# Reshaping a nanobody against a bacterial PIN domain

The target is a bacterial PIN domain-containing protein, possibly just one domain of it. The starting binder is a 120-residue nanobody that the modelling cannot place on the target with any confidence. All structures and outcomes here are computed predictions, not laboratory measurements.

Target sequence: MTHSVLLDTSFFIRLLNDEDPLHQNARDYFRYFLESDINIKTSTISIAEYCVGGALNELPLMNIQVLPFNLDHAKRTGEFAKAIFEEKNISREDLKPRAIIPNDSKLFAQADCDKSIAFFVTSDSRSMKTHKMLSKRIKPSFEIIDINIPYDRQFGILDLK

Starting design: EVQLLESGGGEVQPGGSLRLSCAASGFTFSDYAMSWYRQAPGKQREWVSVINSRGYTLYAESVKGRFTISRDNAKNTLYLQMSSLRAEDTAVYYCARNEGGSLFSDGASWGQGTLVTVKP

Here is the predicted structure of the unmutated complex.
Amino acid sequence: MTHSVLLDTSFFIRLLNDEDPLHQNARDYFRYFLESDINIKTSTISIAEYCVGGALNELPLMNIQVLPFNLDHAKRTGEFAKAIFEEKNISREDLKPRAIIPNDSKLFAQADCDKSIAFFVTSDSRSMKTHKMLSKRIKPSFEIIDINIPYDRQFGILDLK
Amino acid sequence: EVQLLESGGGEVQPGGSLRLSCAASGFTFSDYAMSWYRQAPGKQREWVSVINSRGYTLYAESVKGRFTISRDNAKNTLYLQMSSLRAEDTAVYYCARNEGGSLFSDGASWGQGTLVTVKP
Repeated sequence: MTHSVLLDTSFFIRLLNDEDPLHQNARDYFRYFLESDINIKTSTISIAEYCVGGALNELPLMNIQVLPFNLDHAKRTGEFAKAIFEEKNISREDLKPRAIIPNDSKLFAQADCDKSIAFFVTSDSRSMKTHKMLSKRIKPSFEIIDINIPYDRQFGILDLK
Repeated sequence: EVQLLESGGGEVQPGGSLRLSCAASGFTFSDYAMSWYRQAPGKQREWVSVINSRGYTLYAESVKGRFTISRDNAKNTLYLQMSSLRAEDTAVYYCARNEGGSLFSDGASWGQGTLVTVKP
């Protein structure tokens, strides 16, 4: 069975900017996924976020499967958002129709609903905290790869020094 | 409560094989990603491999092709099949339950470790 990863907006920001402090990390992880025959996916939600400041044609979509957000994802998003709000003690009355559902809940729902997605790949420490918070109530089916940790430290020889 | 008990370590010649086991209790084993780490004398603890709750695996580059991680959810047991062992594989090997948030972060629950010695 082929493994898949879901990349978020923070990954693309690092990957596509040579001056970004995490550019090398993002590039090394992207190369690892391609060379390991791991399917690379991203959400239309992440693309929308990227396009606030960037252009669609900058994204390496020839190497990436784009996932639309569907009804199953919407249902799961509600379940995840509710669990996260309960951990933060946010009252249900504050969740009336005008409530803003965080993109993390939507992306986590997409990753959870796609059985091929094993890892959510991000540089965003807030996404990591949210995943930990969610896990206390609803254990997601995927784990996070934190690209703030360099690829060679995580997958290379740590004892070279 | 969370308990992880490694076994199967020992002495082996270069090129030899060992199978490590980790018996898990105190949690729903099938719900968690599980990892192996190792620590050579005087070195920082380094990640070796992970298997997630759906059975998907990743390996450190230094062990890829030589080590195989697996799990038996019916027995609440994590395994590491090591082959083509080298002197640099000598370390205490630790079983770990991954906590939510990050695959490679701190905060994992750890076992006591089992020593693997590869004699030059």

Residues are numbered sequentially along each chain, not by an antibody scheme. Each step alters the binding loops (CDR1, CDR2 or CDR3) of the best design so far, and only improvements carry forward.

## Step 1: L58F and S102D

The binder's Leu58 in CDR2 becomes phenylalanine, and Ser102 in CDR3 becomes aspartate. Neither has known contacts. For predicted binding, the pair makes the design inferior to the start. Its placement remains uncertain, so no contact can explain why.

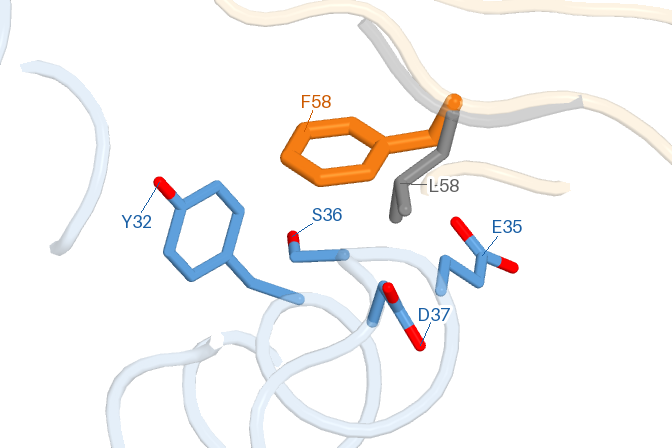
L58F near target Tyr32, Glu35 and Asp37, with the old binder laid onto the new pose (old side chain gray, new one orange, target residues blue). Throughout, dashed lines are the polar contacts of just the one model drawn; the discussion ignores those that don't recur across predictions.

## Step 2: F104Y

This change adds a hydroxyl to the binder's Phe104 in CDR3, whose partners are unknown. Benchmarked against the start, the variant ranks about equally for predicted binding. It still has no reliable pose, and phenylalanine stays.

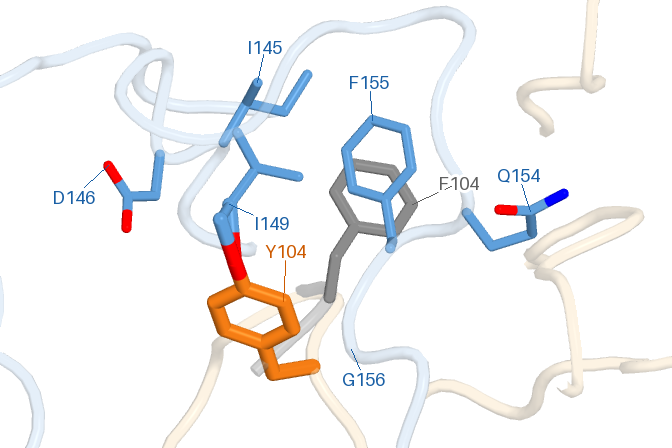
F104Y beside target Ile145, Gln154 and Phe155.

## Step 3: N52K and G100N

The binder's Asn52 in CDR2 becomes a positively charged lysine, and Gly100 in CDR3 becomes asparagine. Neither has a defined place on the target. Their joint effect on computed binding is to reduce it, with no trustworthy structure to suggest a cause.

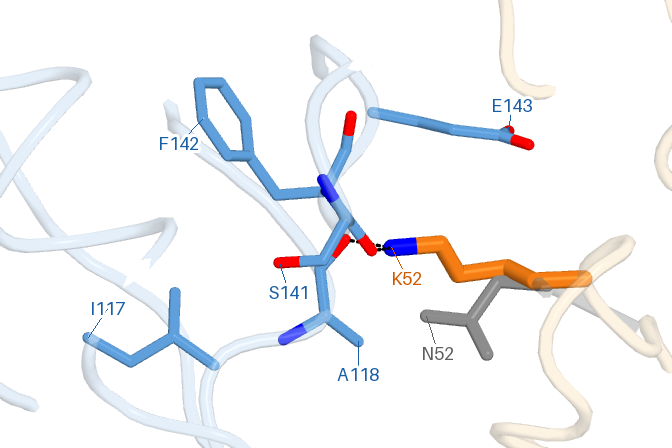
N52K beside target Ala118, Ser141 and Glu143.

## Step 4: A33I and G100E

Two small binder residues with no assignable contacts grow: Ala33 in CDR1 to isoleucine, and Gly100 to glutamate. The result is expected to bind less well than the start. Where it sits is again unresolved.

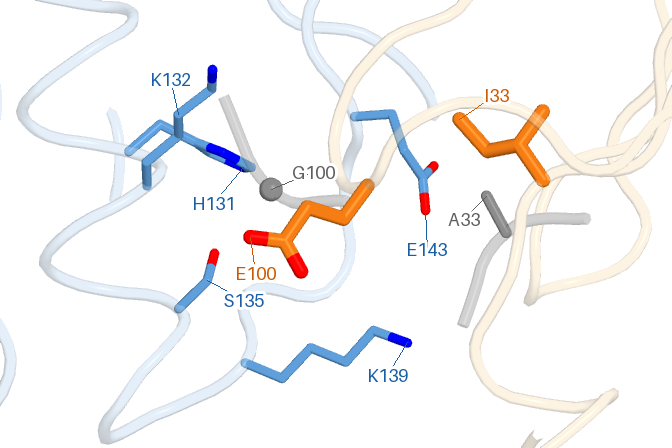
A33I and G100E with target His131, Lys132, Lys139 and Glu143.

## Step 5: Y56A

The binder's Tyr56 in CDR2, also without known partners, is trimmed to alanine. Compared with the start, the variant ranks far higher for predicted binding, and Y56A carries forward.

The nanobody now adopts a well-defined pose, with its Ala56 resting against target His3 and Phe119. A methyl group probably fits where the tyrosine ring would keep the loop from settling.

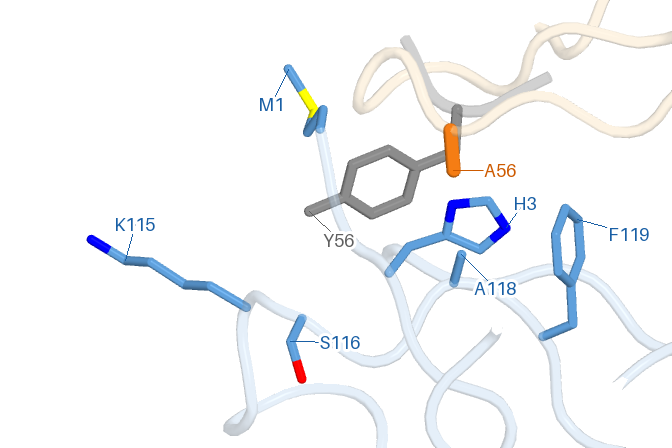
Y56A beside target His3, Ala118 and Phe119.

## Step 6: R54L and F104L

Two binder residues become leucine. Arg54 in CDR2 hydrogen-bonds to target Ser141 and to the target backbone at Asp112, Lys115 and Ile117. Phe104 lies against target Gln154 and Phe155. The effect on modelled binding, relative to the best design so far, is a large drop.

The binder's Leu54 only grazes target Lys115 and Ser141, while its Leu104 contacts target Ile149. Leucine's side chain cannot donate hydrogen bonds, which likely matters, though losing the aromatic ring may also contribute.

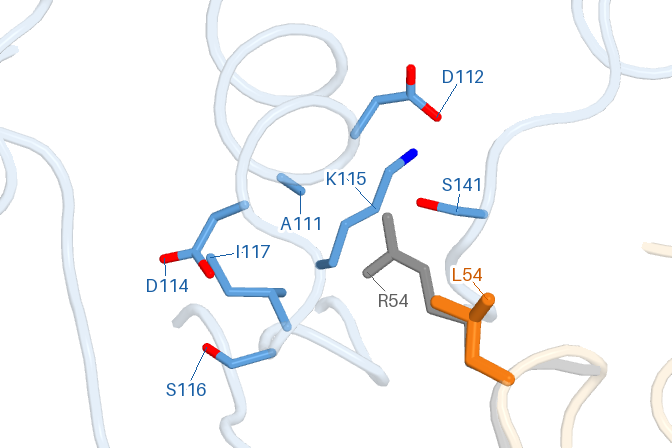
R54L with target Asp112, Lys115, Ile117 and Ser141.

## Step 7: E99D and S102N

In CDR3, Glu99 shortens to aspartate and Ser102 becomes asparagine. The first has no lasting target contact, and the second brushes target Met128 and Ile144. In predicted binding, the pair makes the nanobody superior to the best design so far, and both changes stay.

The binder's Asn102 now packs against target Ile144, while its Asp99 remains unengaged. Binder Asp31 and Glu61 lose their packing with target Lys139 and Tyr32, respectively. The closer fit at position 102 may help, but neither change is tested alone.

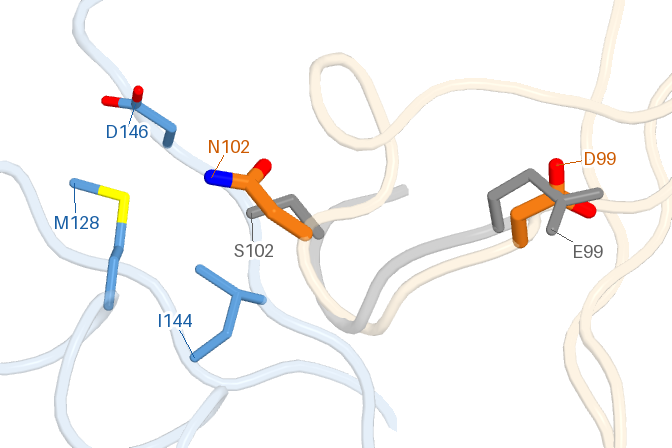
S102N and E99D with target Met128, Ile144 and Asp146.

## Step 8: L103I

The binder's Leu103 in CDR3 becomes isoleucine. The leucine sits against target Phe119 and Glu143 and forms a backbone-to-backbone hydrogen bond with target Ile144. Set against the best design so far, the variant ranks far lower for computed binding.

Isoleucine keeps those contacts and adds target Ile145. However, binder Asn102 loses its packing with target Ile144, and binder Asp106 loses its salt bridge to target Lys132. Branching closer to the backbone may unsettle the neighbours in this version of the loop.

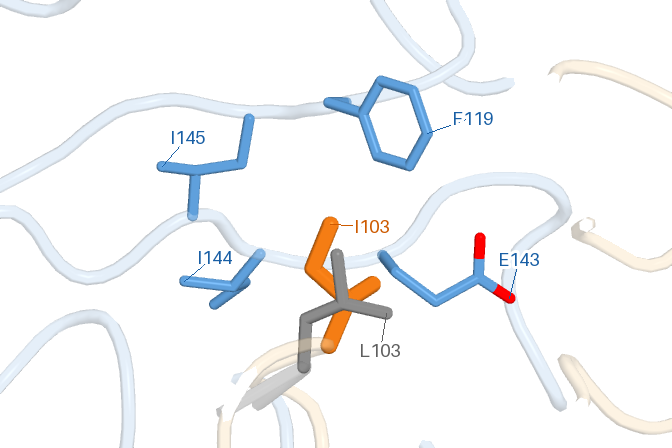
L103I with target Phe119, Glu143, Ile144 and Ile145.

## Step 9: R54K and L58F

The binder's Arg54, bonded to the target backbone between Asp112 and Ile117, becomes lysine. Its Leu58, touching target Tyr32 and Phe119, becomes phenylalanine. What this does to predicted binding is reduce it sharply.

The new ring reaches more of the target, including Phe33, Ile38 and Tyr151. The lysine, though, loses the hydrogen bonds to target Asp112, Asp114 and Ser141. Its single amino group probably cannot replace arginine's broad guanidinium, although the ring could share the blame.

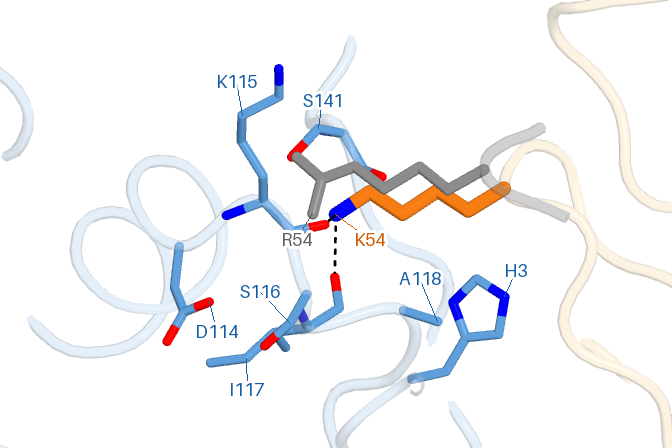
R54K with target Asp114, Lys115, Ile117 and Ser141.

## Step 10: N52T and A56G

The binder's Asn52, hydrogen-bonded to target Glu143, becomes threonine. Its Ala56, against target His3 and Phe119, becomes glycine. Together they make a binder predicted to be inferior to the best design so far.

Threonine touches target Phe119 and Glu143 without the hydrogen bond, and glycine hardly reaches alanine's former partners. Either loss could account for the decline.

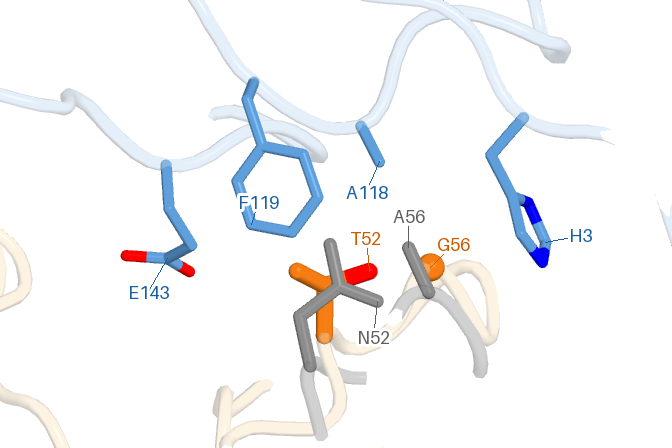
N52T and A56G with target His3, Phe119 and Glu143.

## Step 11: D106P

Proline replaces the binder's Asp106, the CDR3 residue that pairs with target Lys132. Benchmarked against the best design so far, this variant ranks far lower for modelled binding.

Proline contacts target Leu158, and the salt bridge is gone. Binder Asp31, Asn52 and Arg54 also lose hydrogen bonds. Both the missing charge and a stiffer backbone are plausible causes.

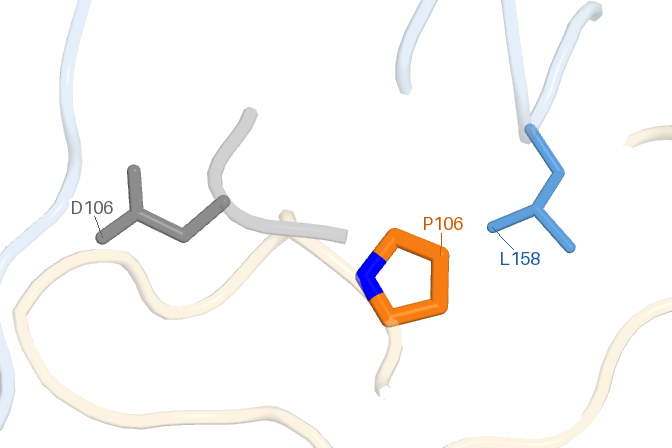
D106P near target Leu158, with the old binder laid onto the new pose.

## Step 12: R54E and S105F

The binder's Arg54, which holds the target loop around Lys115, becomes glutamate. Its Ser105 in CDR3, skimming target Ile149, becomes phenylalanine. The effect is a steep fall in expected binding.

The pose shifts, glutamate retains only packing against target Ser141, and phenylalanine finds no stable partner. A carboxylate cannot donate hydrogen bonds to backbone carbonyls, which probably explains part of the loss.

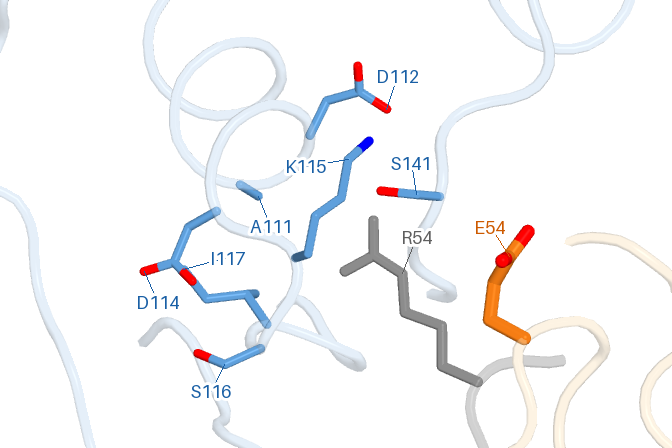
R54E with target Asp112, Asp114, Lys115 and Ser141.

## Step 13: L103I and G107Y

The binder's Leu103, against target Phe119 and Glu143, becomes isoleucine. Its Gly107, a CDR3 residue with no persistent contact, becomes tyrosine. For predicted binding, the combination is superior to the best design so far, and both changes carry forward.

Isoleucine preserves leucine's contacts, and tyrosine makes no steady ones. The pose shifts: binder Tyr32 meets target Lys139, and binder Ser53 and Arg54 gain bonds to the target backbone at Ser141 and Ala111, while some other contacts lapse. Since L103I alone fares badly, the tyrosine appears to help indirectly, perhaps by reshaping CDR3.

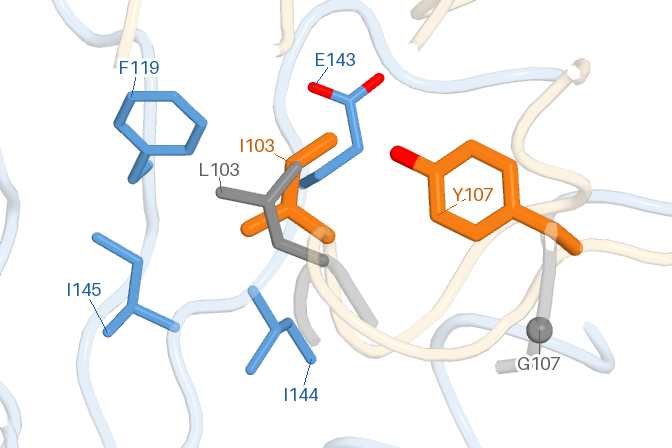
L103I and G107Y with target Phe119, Glu143 and Ile144.

## Step 14: R54K and D106L

The binder's Arg54, now bonded to the target backbone between Ala111 and Ile117, becomes lysine. Its Asp106, paired with target Lys132, becomes leucine. Next to the best design so far, the variant ranks far lower for computed binding.

In a shifted pose, lysine merely leans on target Ser141, and leucine on target Phe155. The backbone bonds and the salt bridge vanish together, and both losses probably count.

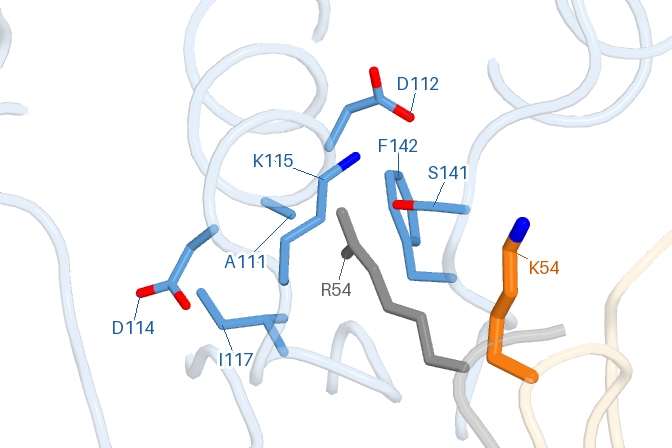
R54K with target Ala111, Asp112, Ile117 and Ser141.

## Step 15: Y59E

The binder's Tyr59 in CDR2, in faint contact with target Phe155, becomes glutamate. What this does to predicted binding is reduce it.

Glutamate has no consistent target partner. So small a contact loss explains little, and the tyrosine may instead support the nanobody's own structure.

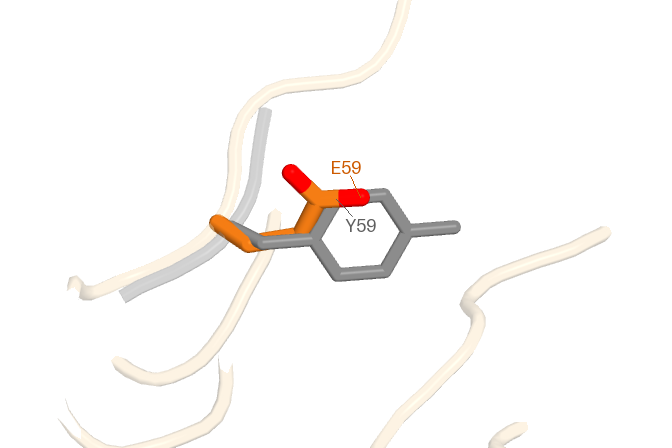
Y59E, with no target residue close enough to draw.

## Step 16: A56F and N102S

The binder's Ala56, against target His3 and Phe119, becomes phenylalanine. Its Asn102, now lightly touching target Met128, Ile144 and nearby residues, returns to serine. The pair is predicted to make a far poorer binder than the best design so far.

The pose moves. The ring contacts target Met1, His3, Ser116 and Ala118 but loses Phe119, while serine settles against target Met128. Crowding at position 56 would fit the earlier result with tyrosine, though the serine may contribute.

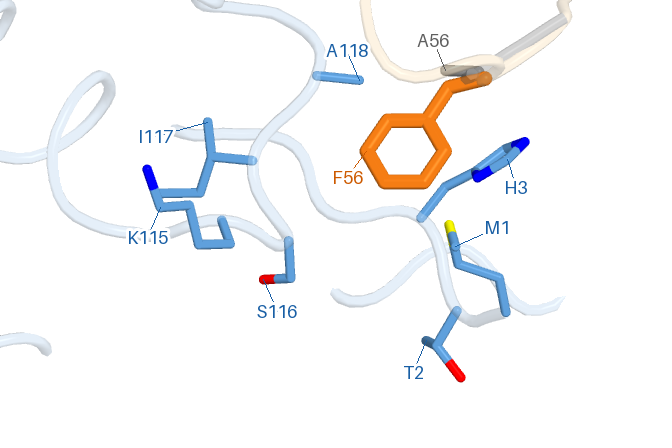
A56F with target Met1, His3, Ser116 and Ala118.

## What this target wants

The best design overall comes from step 13. It carries Y56A, E99D, S102N, L103I and G107Y, has a confidently modelled interface, and is predicted to bind far better than the start.

Final design: EVQLLESGGGEVQPGGSLRLSCAASGFTFSDYAMSWYRQAPGKQREWVSVINSRGATLYAESVKGRFTISRDNAKNTLYLQMSSLRAEDTAVYYCARNDGGNIFSDYASWGQGTLVTVKP

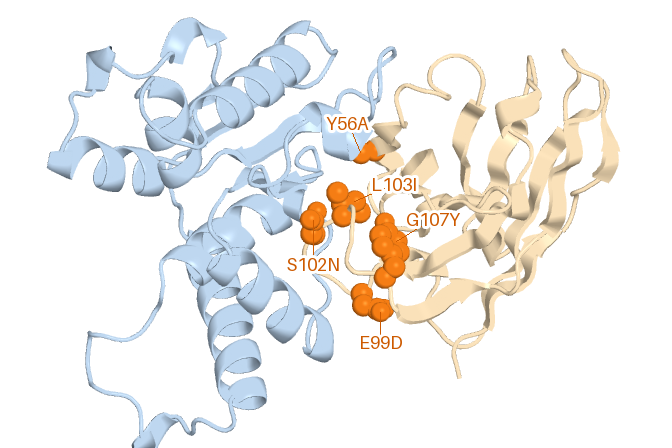
The final complex, with the target pale blue, the binder pale orange and side chains that differ from the start as orange spheres.

In CDR2, the predictions favor alanine at binder position 56, against target His3 and Phe119. They also favor arginine at 54, donating hydrogen bonds to the target backbone between Ala111 and Ile117. Every variant lacking it falls far behind, although each carries a second change. Binder Asn52 adds a hydrogen bond to target Glu143.

In CDR3, the favored design bonds to the backbone of target Ile144 through binder Gly101 and Ile103, and keeps a negative Asp106 opposite target Lys132. Binder Trp47, Leu58, Ile103 and Phe104 provide hydrophobic cover for target Phe119, Ile145 and Phe155, while framework Glu61 bonds to target Tyr151. Isoleucine at 103 is favored only alongside tyrosine at 107.

The predictions argue against aromatic bulk at binder position 56, and possibly glycine there too. They also discourage replacing the binder's Arg54, even with lysine, removing its charge at 106, or putting glutamate at 59.